# Editing a minibinder against the regulatory protein GemA

The starting design was a 72-residue minibinder directed at the regulatory protein GemA from Chloroflexota. The target sequence may represent just one domain of that protein.

Target: MQNTPIQKEIAEQDYQAGFTRVMWFAKQARRRGWKLSDRQLVHEIIQRERAARIREKSSLPMIGAEVRSAAWNHGQADALRTLLRAQRENTKKGL

Starting design: SVEVDQAVEFLRDIAAKAKKKGLDSPEVRSAASDLIKAVREGKKTWLEAVDELNDAVNAERRRKKAAGENPD

Predicted complex (target, then binder):
């Protein structure tokens, strides 16, 4: 199925919203002195990509209506990867 | 586990902030309770539960705004 310009714009908005939500989540965790382990970040990434693949293969709304788009899940996965890379870099520096 | 306890504390904090803003409808309170249970039972990840609770709070914010109420 070919995406229209409007559908591409909505997907980009969803991607950015998903990314932003994860960055907000990370900010809240840092304020509380909490860290997700590398293992937990990897687990979260896997679940976001699984959800994205499910969404990409489905043409029908999921029961529950609040299922996030594939683009939202991709945005979240990318933000989680950014956090994982930054966390691993900090571990190398002893921070 | 420490990660589950942190997730539960985070969910409770979201619910408490929603209450301060007048957004703790029965739907929001029920979502908070169900999501805490789901995280404790391993049925949802920390991020999934946080996303769903935020969605419930934002839905209540949109409802009040559409109704002419001023939640903030």
């Amino acid at each position: 199925m070919q995406n229209t310009p409007i559908q591409k714009e909505i997907a980009e908005q969803d991607y950015q919203a998903g990314f932003t939500r994860v960055m907000w989540f990370a900010k809240q965790a840092r304020r509380r002195g909490w860290k997700l382990s590398d293992r937990q970040l990897v687990h979260e990434i896997i679940q976001r990509e699984r959800a994205a693949r499910i969404r990409e293969k489905s043409s029908l709304p999921m029961i529950g209506a609040e299922v996030r788009s594939a683009a939202w899940n991709h945005g979240q996965a990318d933000a989680l990867r950014t956090l994982l890379r930054a966390q691993r870099e900090n571990t190398k520096k002893g921070l | 586990s420490v990660e589950v306890d942190q997730a539960v504390e985070f969910l409770r904090d979201i619910a408490a902030k929603a209450k301060k803003k007048g957004l703790d409808s029965p739907e929001v309170r029920s979502a908070a309770s169900d999501l805490i249970k789901a995280v404790r039972e391993g049925k949802k990840t920390w991020l999934e539960a946080v996303d769903e609770l935020n969605d419930a709070v934002n839905a209540e914010r949109r409802r009040k705004k559409a109704a002419g109420e001023n939640p903030d």

Every structure and effect on binding described here is a model's prediction, not a measurement.

The binder met the target mainly through two helices. On helix 1, Phe10 lay against target Trp24, Phe25, Gln28, Arg32 and Trp34, while Gln6 and Glu9 touched target Trp34 and Asp13 formed a salt bridge with target Arg32. On helix 3, Trp46, Leu47 and Val50 gathered around target Phe25. Binder Glu48, Asp51 and Asp55 paired with target Arg48, Arg21 and Arg68, respectively.

A script chose the edits, all of them in the binder. Each mutant was built from and compared with the template, meaning the best design up to that point.

## p.Asp13Glu and p.Thr45Leu

This mutant was far inferior to the starting design by the score. In the template, Asp13 paired with target Arg32, and loop residue Thr45 hydrogen-bonded to target Glu44. Glutamate keeps the charge but reaches farther, whereas leucine has no hydroxyl to offer. The model could not place the mutant reliably, so the loss of that hydrogen bond was only a possible cause.

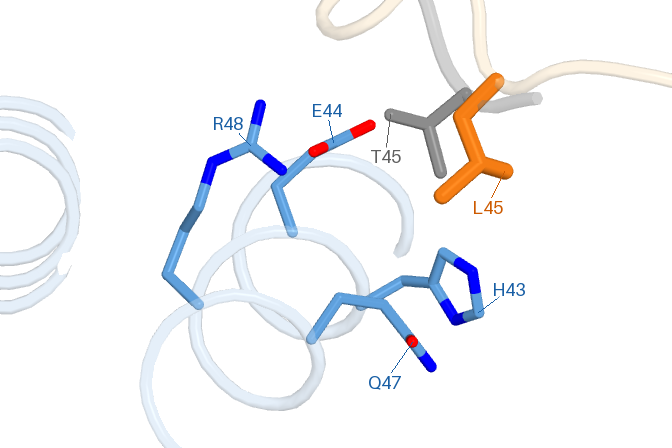
The p.Thr45Leu edit near target His43, Glu44 and Gln47, with the old side chain gray, the new one orange and target residues blue. Only one of the repeated predictions is pictured each time, with dashes for its possible hydrogen bonds; only those that persist from model to model count as bonds in the text.

## p.Glu9Lys and p.Leu47Glu

Predicted affinity fell sharply with this pair, and no dependable pose emerged. Glu9 had touched target Trp34, and Leu47 had nestled among target Val22, Phe25 and Leu80. Burying a carboxylate in such oily surroundings is usually costly, although the charge reversal at position 9 may also have mattered.

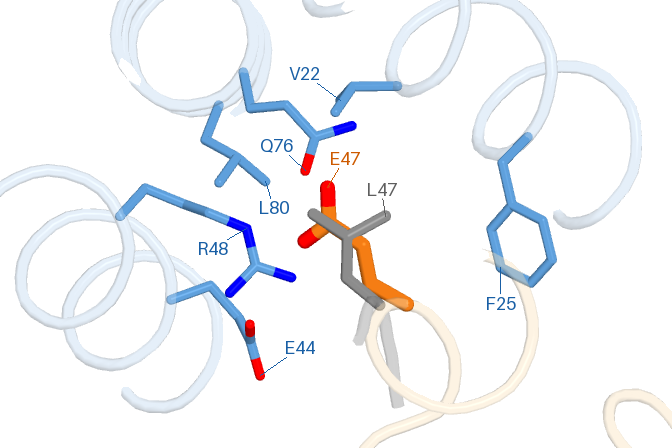
The p.Leu47Glu edit with target Val22, Phe25, Glu44 and Leu80.

## p.Gln6Phe and p.Asp51Asn

Together, these edits were expected to enhance affinity greatly. Gln6 had touched only target Trp34, but Phe6 also reached Ala29 and Leu36, plausibly covering more nonpolar surface. Asn51 traded the salt bridge with target Arg21 for a hydrogen bond involving the backbone, kept the bond to target Gln76 and gained contact with target Trp72. A neutral amide may be easier to bury there than a charge. Neither edit was tried alone, and both were carried into the new template.

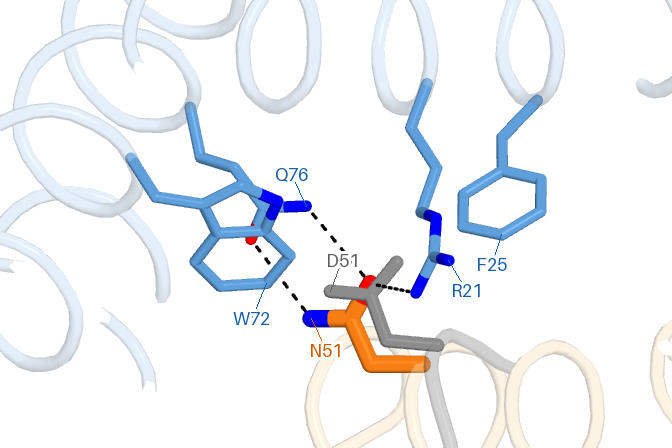
The p.Asp51Asn edit with target Arg21, Trp72 and Gln76.

## p.Phe10Arg, p.Asp13Glu and p.Lys17Arg

Against the new template, this mutant had much lower predicted affinity and an uncertain pose. Phe10 had rested on target Phe25, Gln28, Ala29 and Trp34, a largely nonpolar patch that probably suits arginine poorly. The other edits kept their charges but may have disturbed the Asp13 salt bridge to target Arg32 and the Lys17 hydrogen bond to target Gln28.

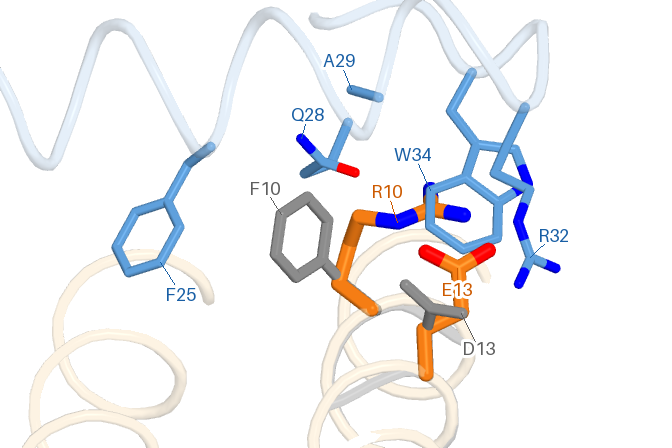
The p.Phe10Arg and p.Asp13Glu edits laid onto the template's pose, near target Phe25, Arg32 and Trp34.

## p.Phe10Met, p.Trp46Met and p.Asn54Pro

A large drop in affinity was predicted for this trio. Met10 touched target Trp24, Phe25 and Gln28 but let go of Ala29 and Trp34. Met46 met only target Trp34, where the tryptophan had contacted Phe25, Leu36 and Glu44. Pro54 lost the asparagine's hydrogen bond to target Arg21 and held no stable contact. Flexible methionines may have been poor stand-ins for flat rings, and proline may have distorted helix 3.

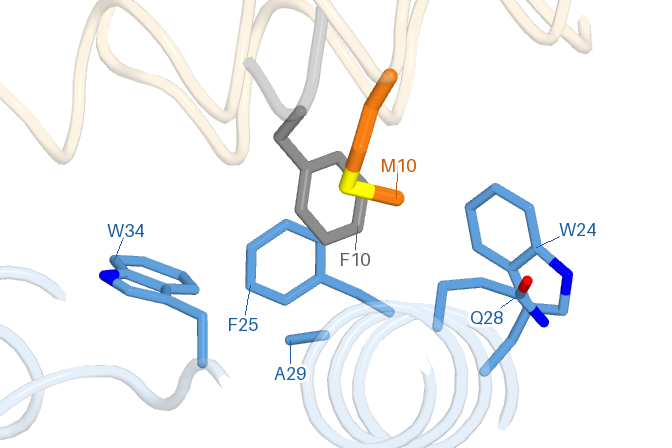
The p.Phe10Met edit with target Trp24, Phe25, Gln28 and Trp34.

## p.Thr45Arg and p.Trp46Ile

By the score, this mutant was greatly inferior, and its placement was unresolved. Thr45 had hydrogen-bonded to target Glu44 and touched His43, while Trp46 had covered target Phe25 and Leu36. Arginine could in principle pair with Glu44, but it may have been too long for this loop position, and isoleucine offers much less surface than tryptophan.

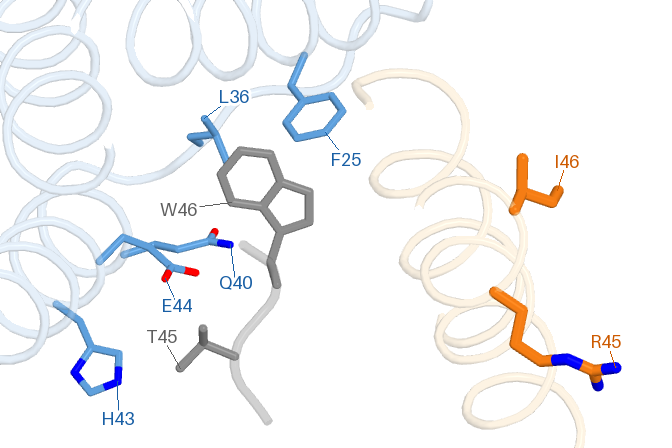
The p.Trp46Ile and p.Thr45Arg edits laid onto the template's pose, near target Phe25, Leu36 and Glu44.

## p.Glu9Asp and p.Phe10Leu

These edits were expected to reduce affinity substantially. Both original residues had touched target Trp34, and both replacements were smaller, though they preserved charge and hydrophobicity, respectively. With no trustworthy pose to inspect, one could only infer that reach and shape mattered on this face of helix 1.

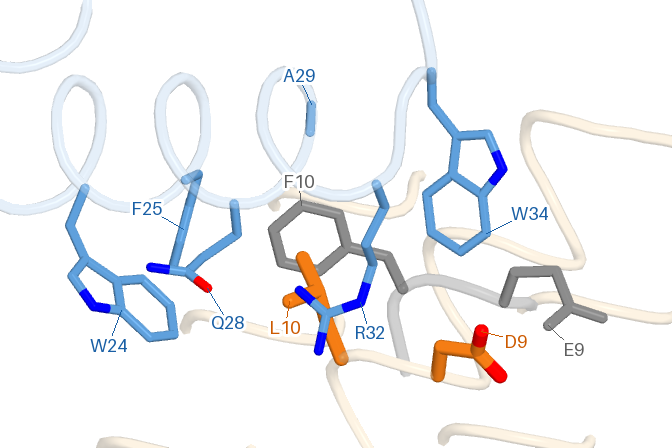
The p.Phe10Leu and p.Glu9Asp edits with target Phe25, Arg32 and Trp34.

## p.Phe6Asn, p.Leu47Phe and p.Asn51Gln

The combination scored as far inferior, without a convincing pose. Asparagine removed the ring that had covered target Ala29, Trp34 and Leu36. Phenylalanine added bulk beside target Val22 and Leu80, and glutamine lengthened the side chain that had hydrogen-bonded to target Gln76. Any of these could have spoiled the fit.

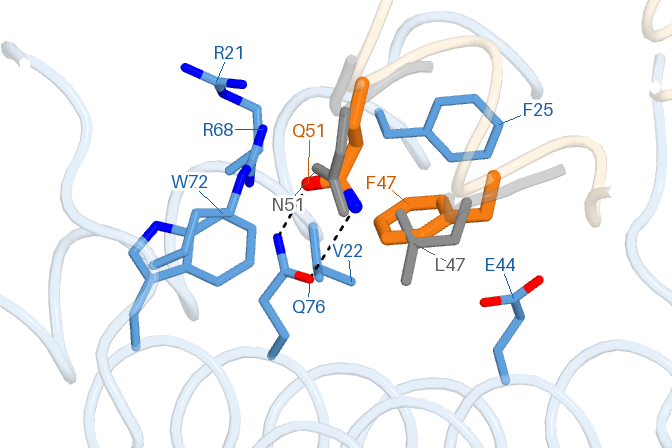
The p.Leu47Phe and p.Asn51Gln edits with target Arg21, Phe25, Trp72 and Gln76.

## p.Phe6Trp, p.Leu47Phe and p.Asp55Thr

Predicted affinity was much lower here, and the model settled on no clear arrangement. Two hydrophobic side chains grew, possibly crowding target Trp34 and Phe25. Threonine removed a negative charge near target Glu66, which might have helped, but it also gave up the charge that had bridged to target Arg21 and Arg68.

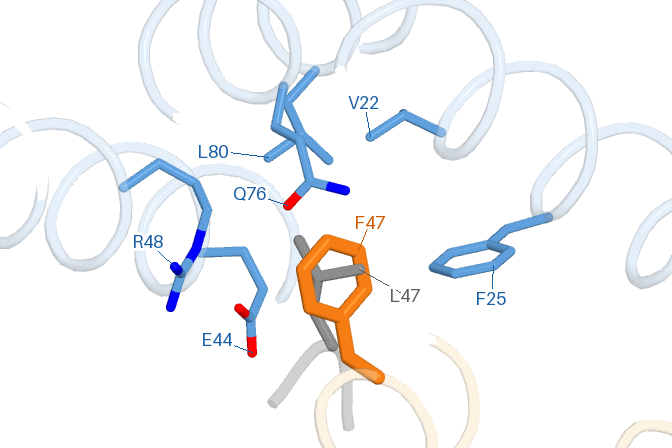
The p.Leu47Phe edit with target Val22, Phe25, Arg48 and Leu80.

## p.Phe10Met and p.Trp46Ser

This pair was expected to reduce affinity markedly. Met10 touched only target Trp24 and Gln28, and Ser46 kept target Phe25 but lost Leu36 and Glu44. Neighboring Leu47 lost contact with target Val22 and its backbone hydrogen bond to Glu44. Binder Val2 and Glu3 picked up target Trp34, which suggested that the binder had shifted without making up for the missing rings.

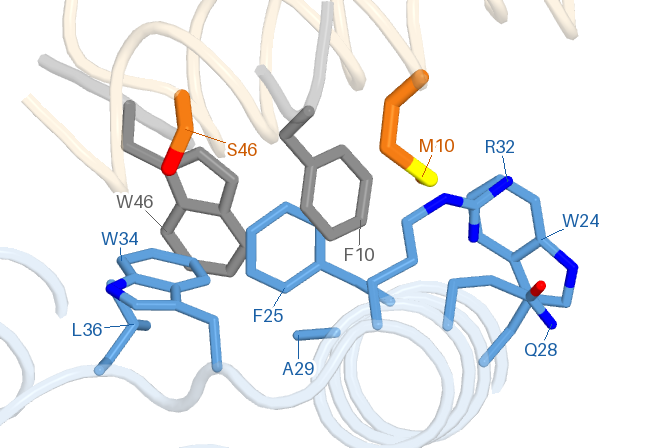
The p.Phe10Met and p.Trp46Ser edits with target Trp24, Phe25, Gln28 and Leu36.

## p.Glu3Phe, p.Phe6Val and p.Phe10Tyr

The score placed this mutant far below the template, and its pose was unreliable. Position 3, which had touched target Gln40, became hydrophobic. Valine probably could not span target Ala29, Trp34 and Leu36 as Phe6 had, and Tyr10 brought a hydroxyl that may have lacked room or a partner near target Phe25.

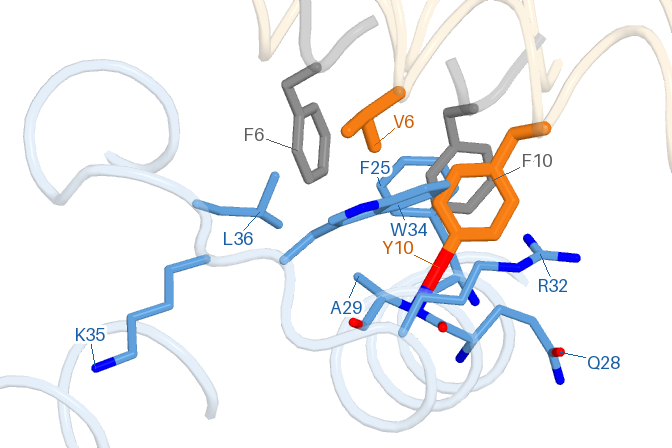
The p.Phe10Tyr and p.Phe6Val edits with target Phe25, Ala29, Trp34 and Leu36.

## p.Glu3Lys and p.Val50Arg

A steep loss of affinity was predicted, with no credible pose. Lysine reversed the charge beside target Gln40, and arginine replaced a compact valine that had sat against target Phe25. Both added positive charge facing an arginine-rich site, so repulsion and crowding were plausible explanations.

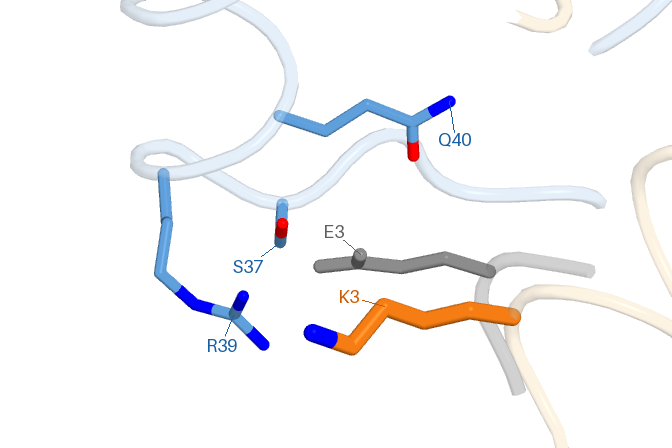
The p.Glu3Lys edit laid onto the template's pose, near target Ser37, Arg39 and Gln40.

## p.Phe6Arg and p.Leu47Ala

This mutant was greatly inferior by the score and could not be positioned with confidence. Arginine put a charge where Phe6 had met target Trp34 and Leu36. Alanine was probably too short to fill the space that Leu47 had occupied among target Val22, Phe25 and Leu80.

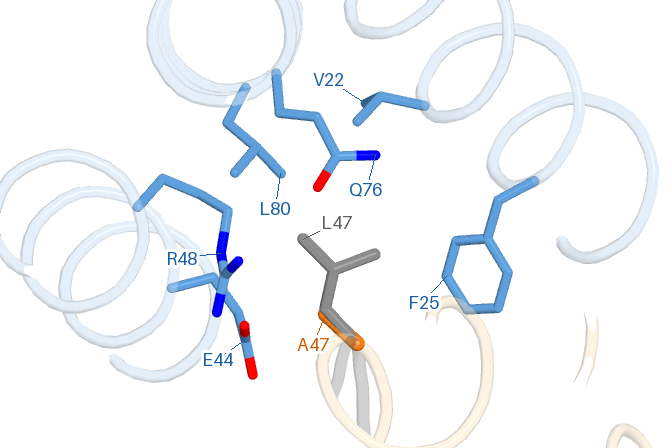
The p.Leu47Ala edit with target Val22, Phe25 and Leu80.

## p.Phe6Arg and p.Leu47Phe

For these edits, predicted affinity was far below the template's. Arg6 retained target Trp34 but lost Ala29 and Leu36. Phe47 still touched target Val22, Phe25 and Leu80 and reached Gln76, but lost Arg48. Neither it nor Trp46 kept a backbone hydrogen bond to target Glu44. The larger ring may have pushed the start of helix 3 out of position, though its effect could not be separated from that of Arg6.

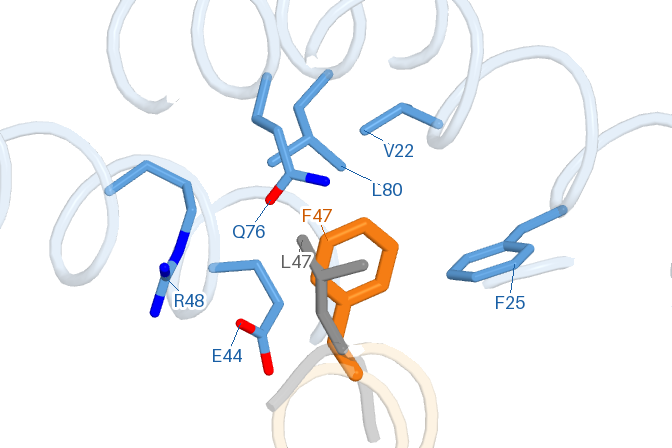
The p.Leu47Phe edit with target Phe25, Glu44, Gln76 and Leu80.

## p.Glu3Met, p.Phe6Tyr and p.Glu48Val

These three edits were expected to reduce affinity greatly, and the pose was left in doubt. They removed the acid beside target Gln40, added a hydroxyl to the ring near target Ala29 and Leu36, and eliminated the Glu48 salt bridge to target Arg48. Losing two negative charges may have weakened attraction to this basic surface.

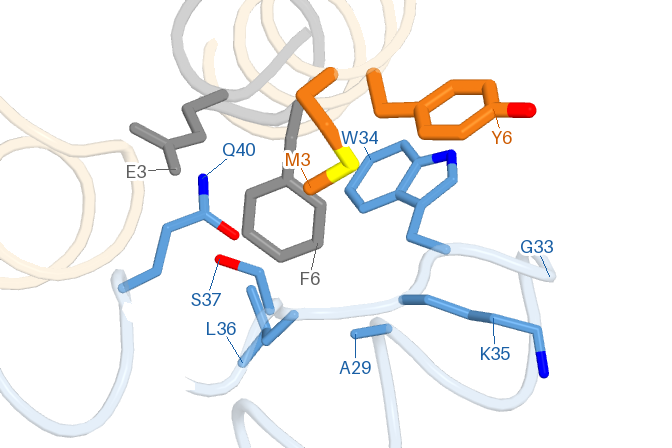
The p.Phe6Tyr and p.Glu3Met edits with target Ala29, Trp34, Leu36 and Gln40.

## p.Glu9Val, p.Trp46Phe and p.Glu48Lys

Much lower affinity was predicted for this mutant, which had no well-defined pose. Valine shortened the side chain touching target Trp34, and phenylalanine offered a smaller ring to target Phe25 and Leu36. Lys48 replaced a salt-bridge partner of target Arg48 with a like charge, a possible source of repulsion.

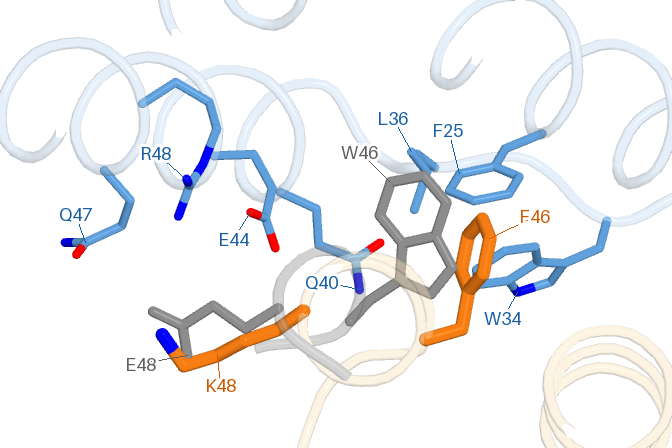
The p.Trp46Phe and p.Glu48Lys edits with target Phe25, Leu36, Glu44 and Arg48.

## p.Thr45Ser, p.Trp46Tyr and p.Asn54Val

This mutant was superior by the score. Ser45 lost contact with target His43 but kept the hydrogen bond to Glu44. Tyr46 preserved the backbone bond to that glutamate and lay against target Trp34 and Gln40 instead of Phe25 and Leu36. Val54 gave up a hydrogen bond to target Arg21 and contact with Phe25, packing against Arg21 and Trp24.

Binder Ala7 and Phe10 gained target Trp34 and Trp24, respectively, while the Glu48 salt bridge disappeared. Better packing around the two target tryptophans may have outweighed the lost polar contacts, but no single edit could be credited. All three entered the template.

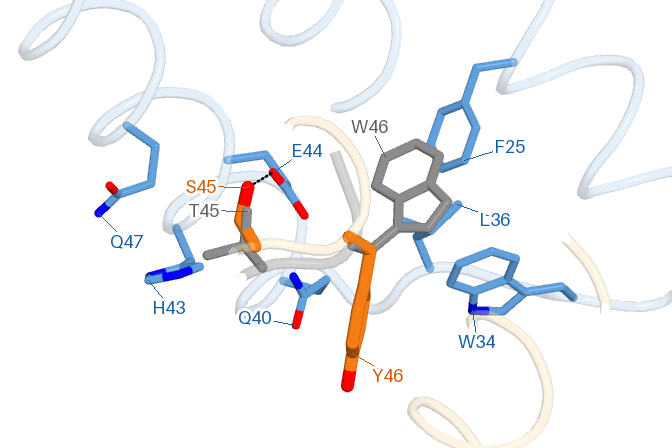
The p.Trp46Tyr and p.Thr45Ser edits with target Trp34, Gln40 and Glu44.

## p.Asp13Trp, p.Ile14Val and p.Ser45Arg

Relative to the updated template, predicted affinity was much lower and the pose was indeterminate. Trp13 could not reproduce the salt bridge to target Arg32, and Arg45 replaced the small hydroxyl-bearing residue that had bonded to target Glu44. Ile14 had only grazed target Trp24, so the contacts said little about shortening it.

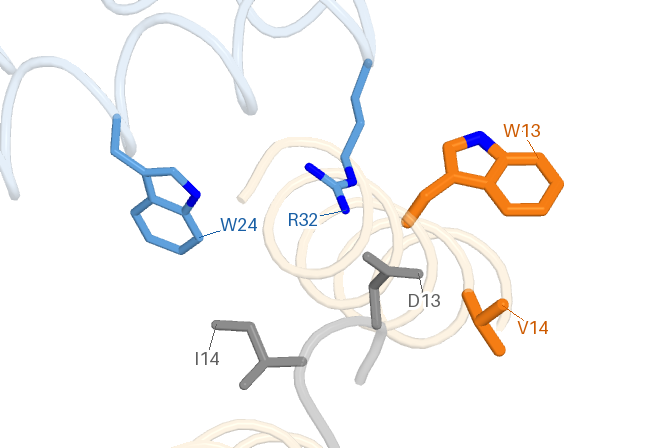
The p.Asp13Trp and p.Ile14Val edits laid onto the template's pose, near target Trp24 and Arg32.

## The final design

The best design carried p.Gln6Phe, p.Thr45Ser, p.Trp46Tyr, p.Asp51Asn and p.Asn54Val. Its predicted affinity was far higher than that of the starting design, and its interface was modelled with confidence.

Final design: SVEVDFAVEFLRDIAAKAKKKGLDSPEVRSAASDLIKAVREGKKSYLEAVNELVDAVNAERRRKKAAGENPD

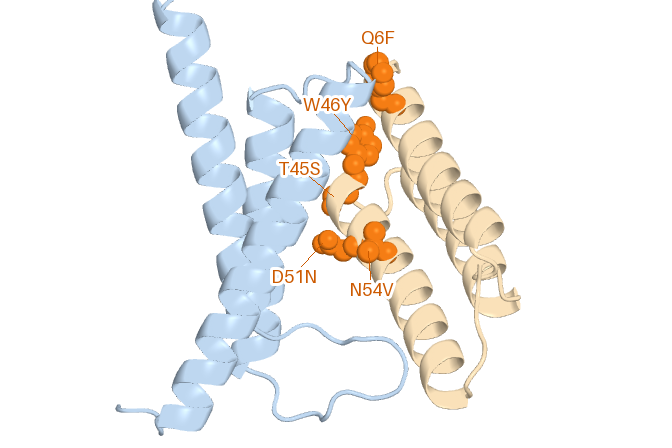
The whole final complex, with the target pale blue, the binder pale orange and side chains that differ from the start as orange spheres.

## What the target wants from a binder

Every mutant combined edits, so these preferences remained inferences. The predictions favored a hydrophobic center built around target Trp24, Phe25 and Trp34. On helix 1, that meant phenylalanine at binder positions 6 and 10. On helix 3, it meant tyrosine or tryptophan at 46, leucine at 47 against target Val22, Phe25 and Leu80, and compact valines at 50 and 54.

Around that center, the predictions favored short polar side chains: serine or threonine at 45 for target Glu44, asparagine at 51 for target Arg21 and Gln76, and aspartates at 13 for target Arg32 and at 55 for target Arg21 and Arg68.

They argued against charges in the hydrophobic center, added positive charge near the target's arginines, proline in helix 3, bulk at 45 and non-aromatic residues at 46. Even close substitutes for Phe6, Phe10 and Leu47 appeared only in mutants predicted to bind much more weakly.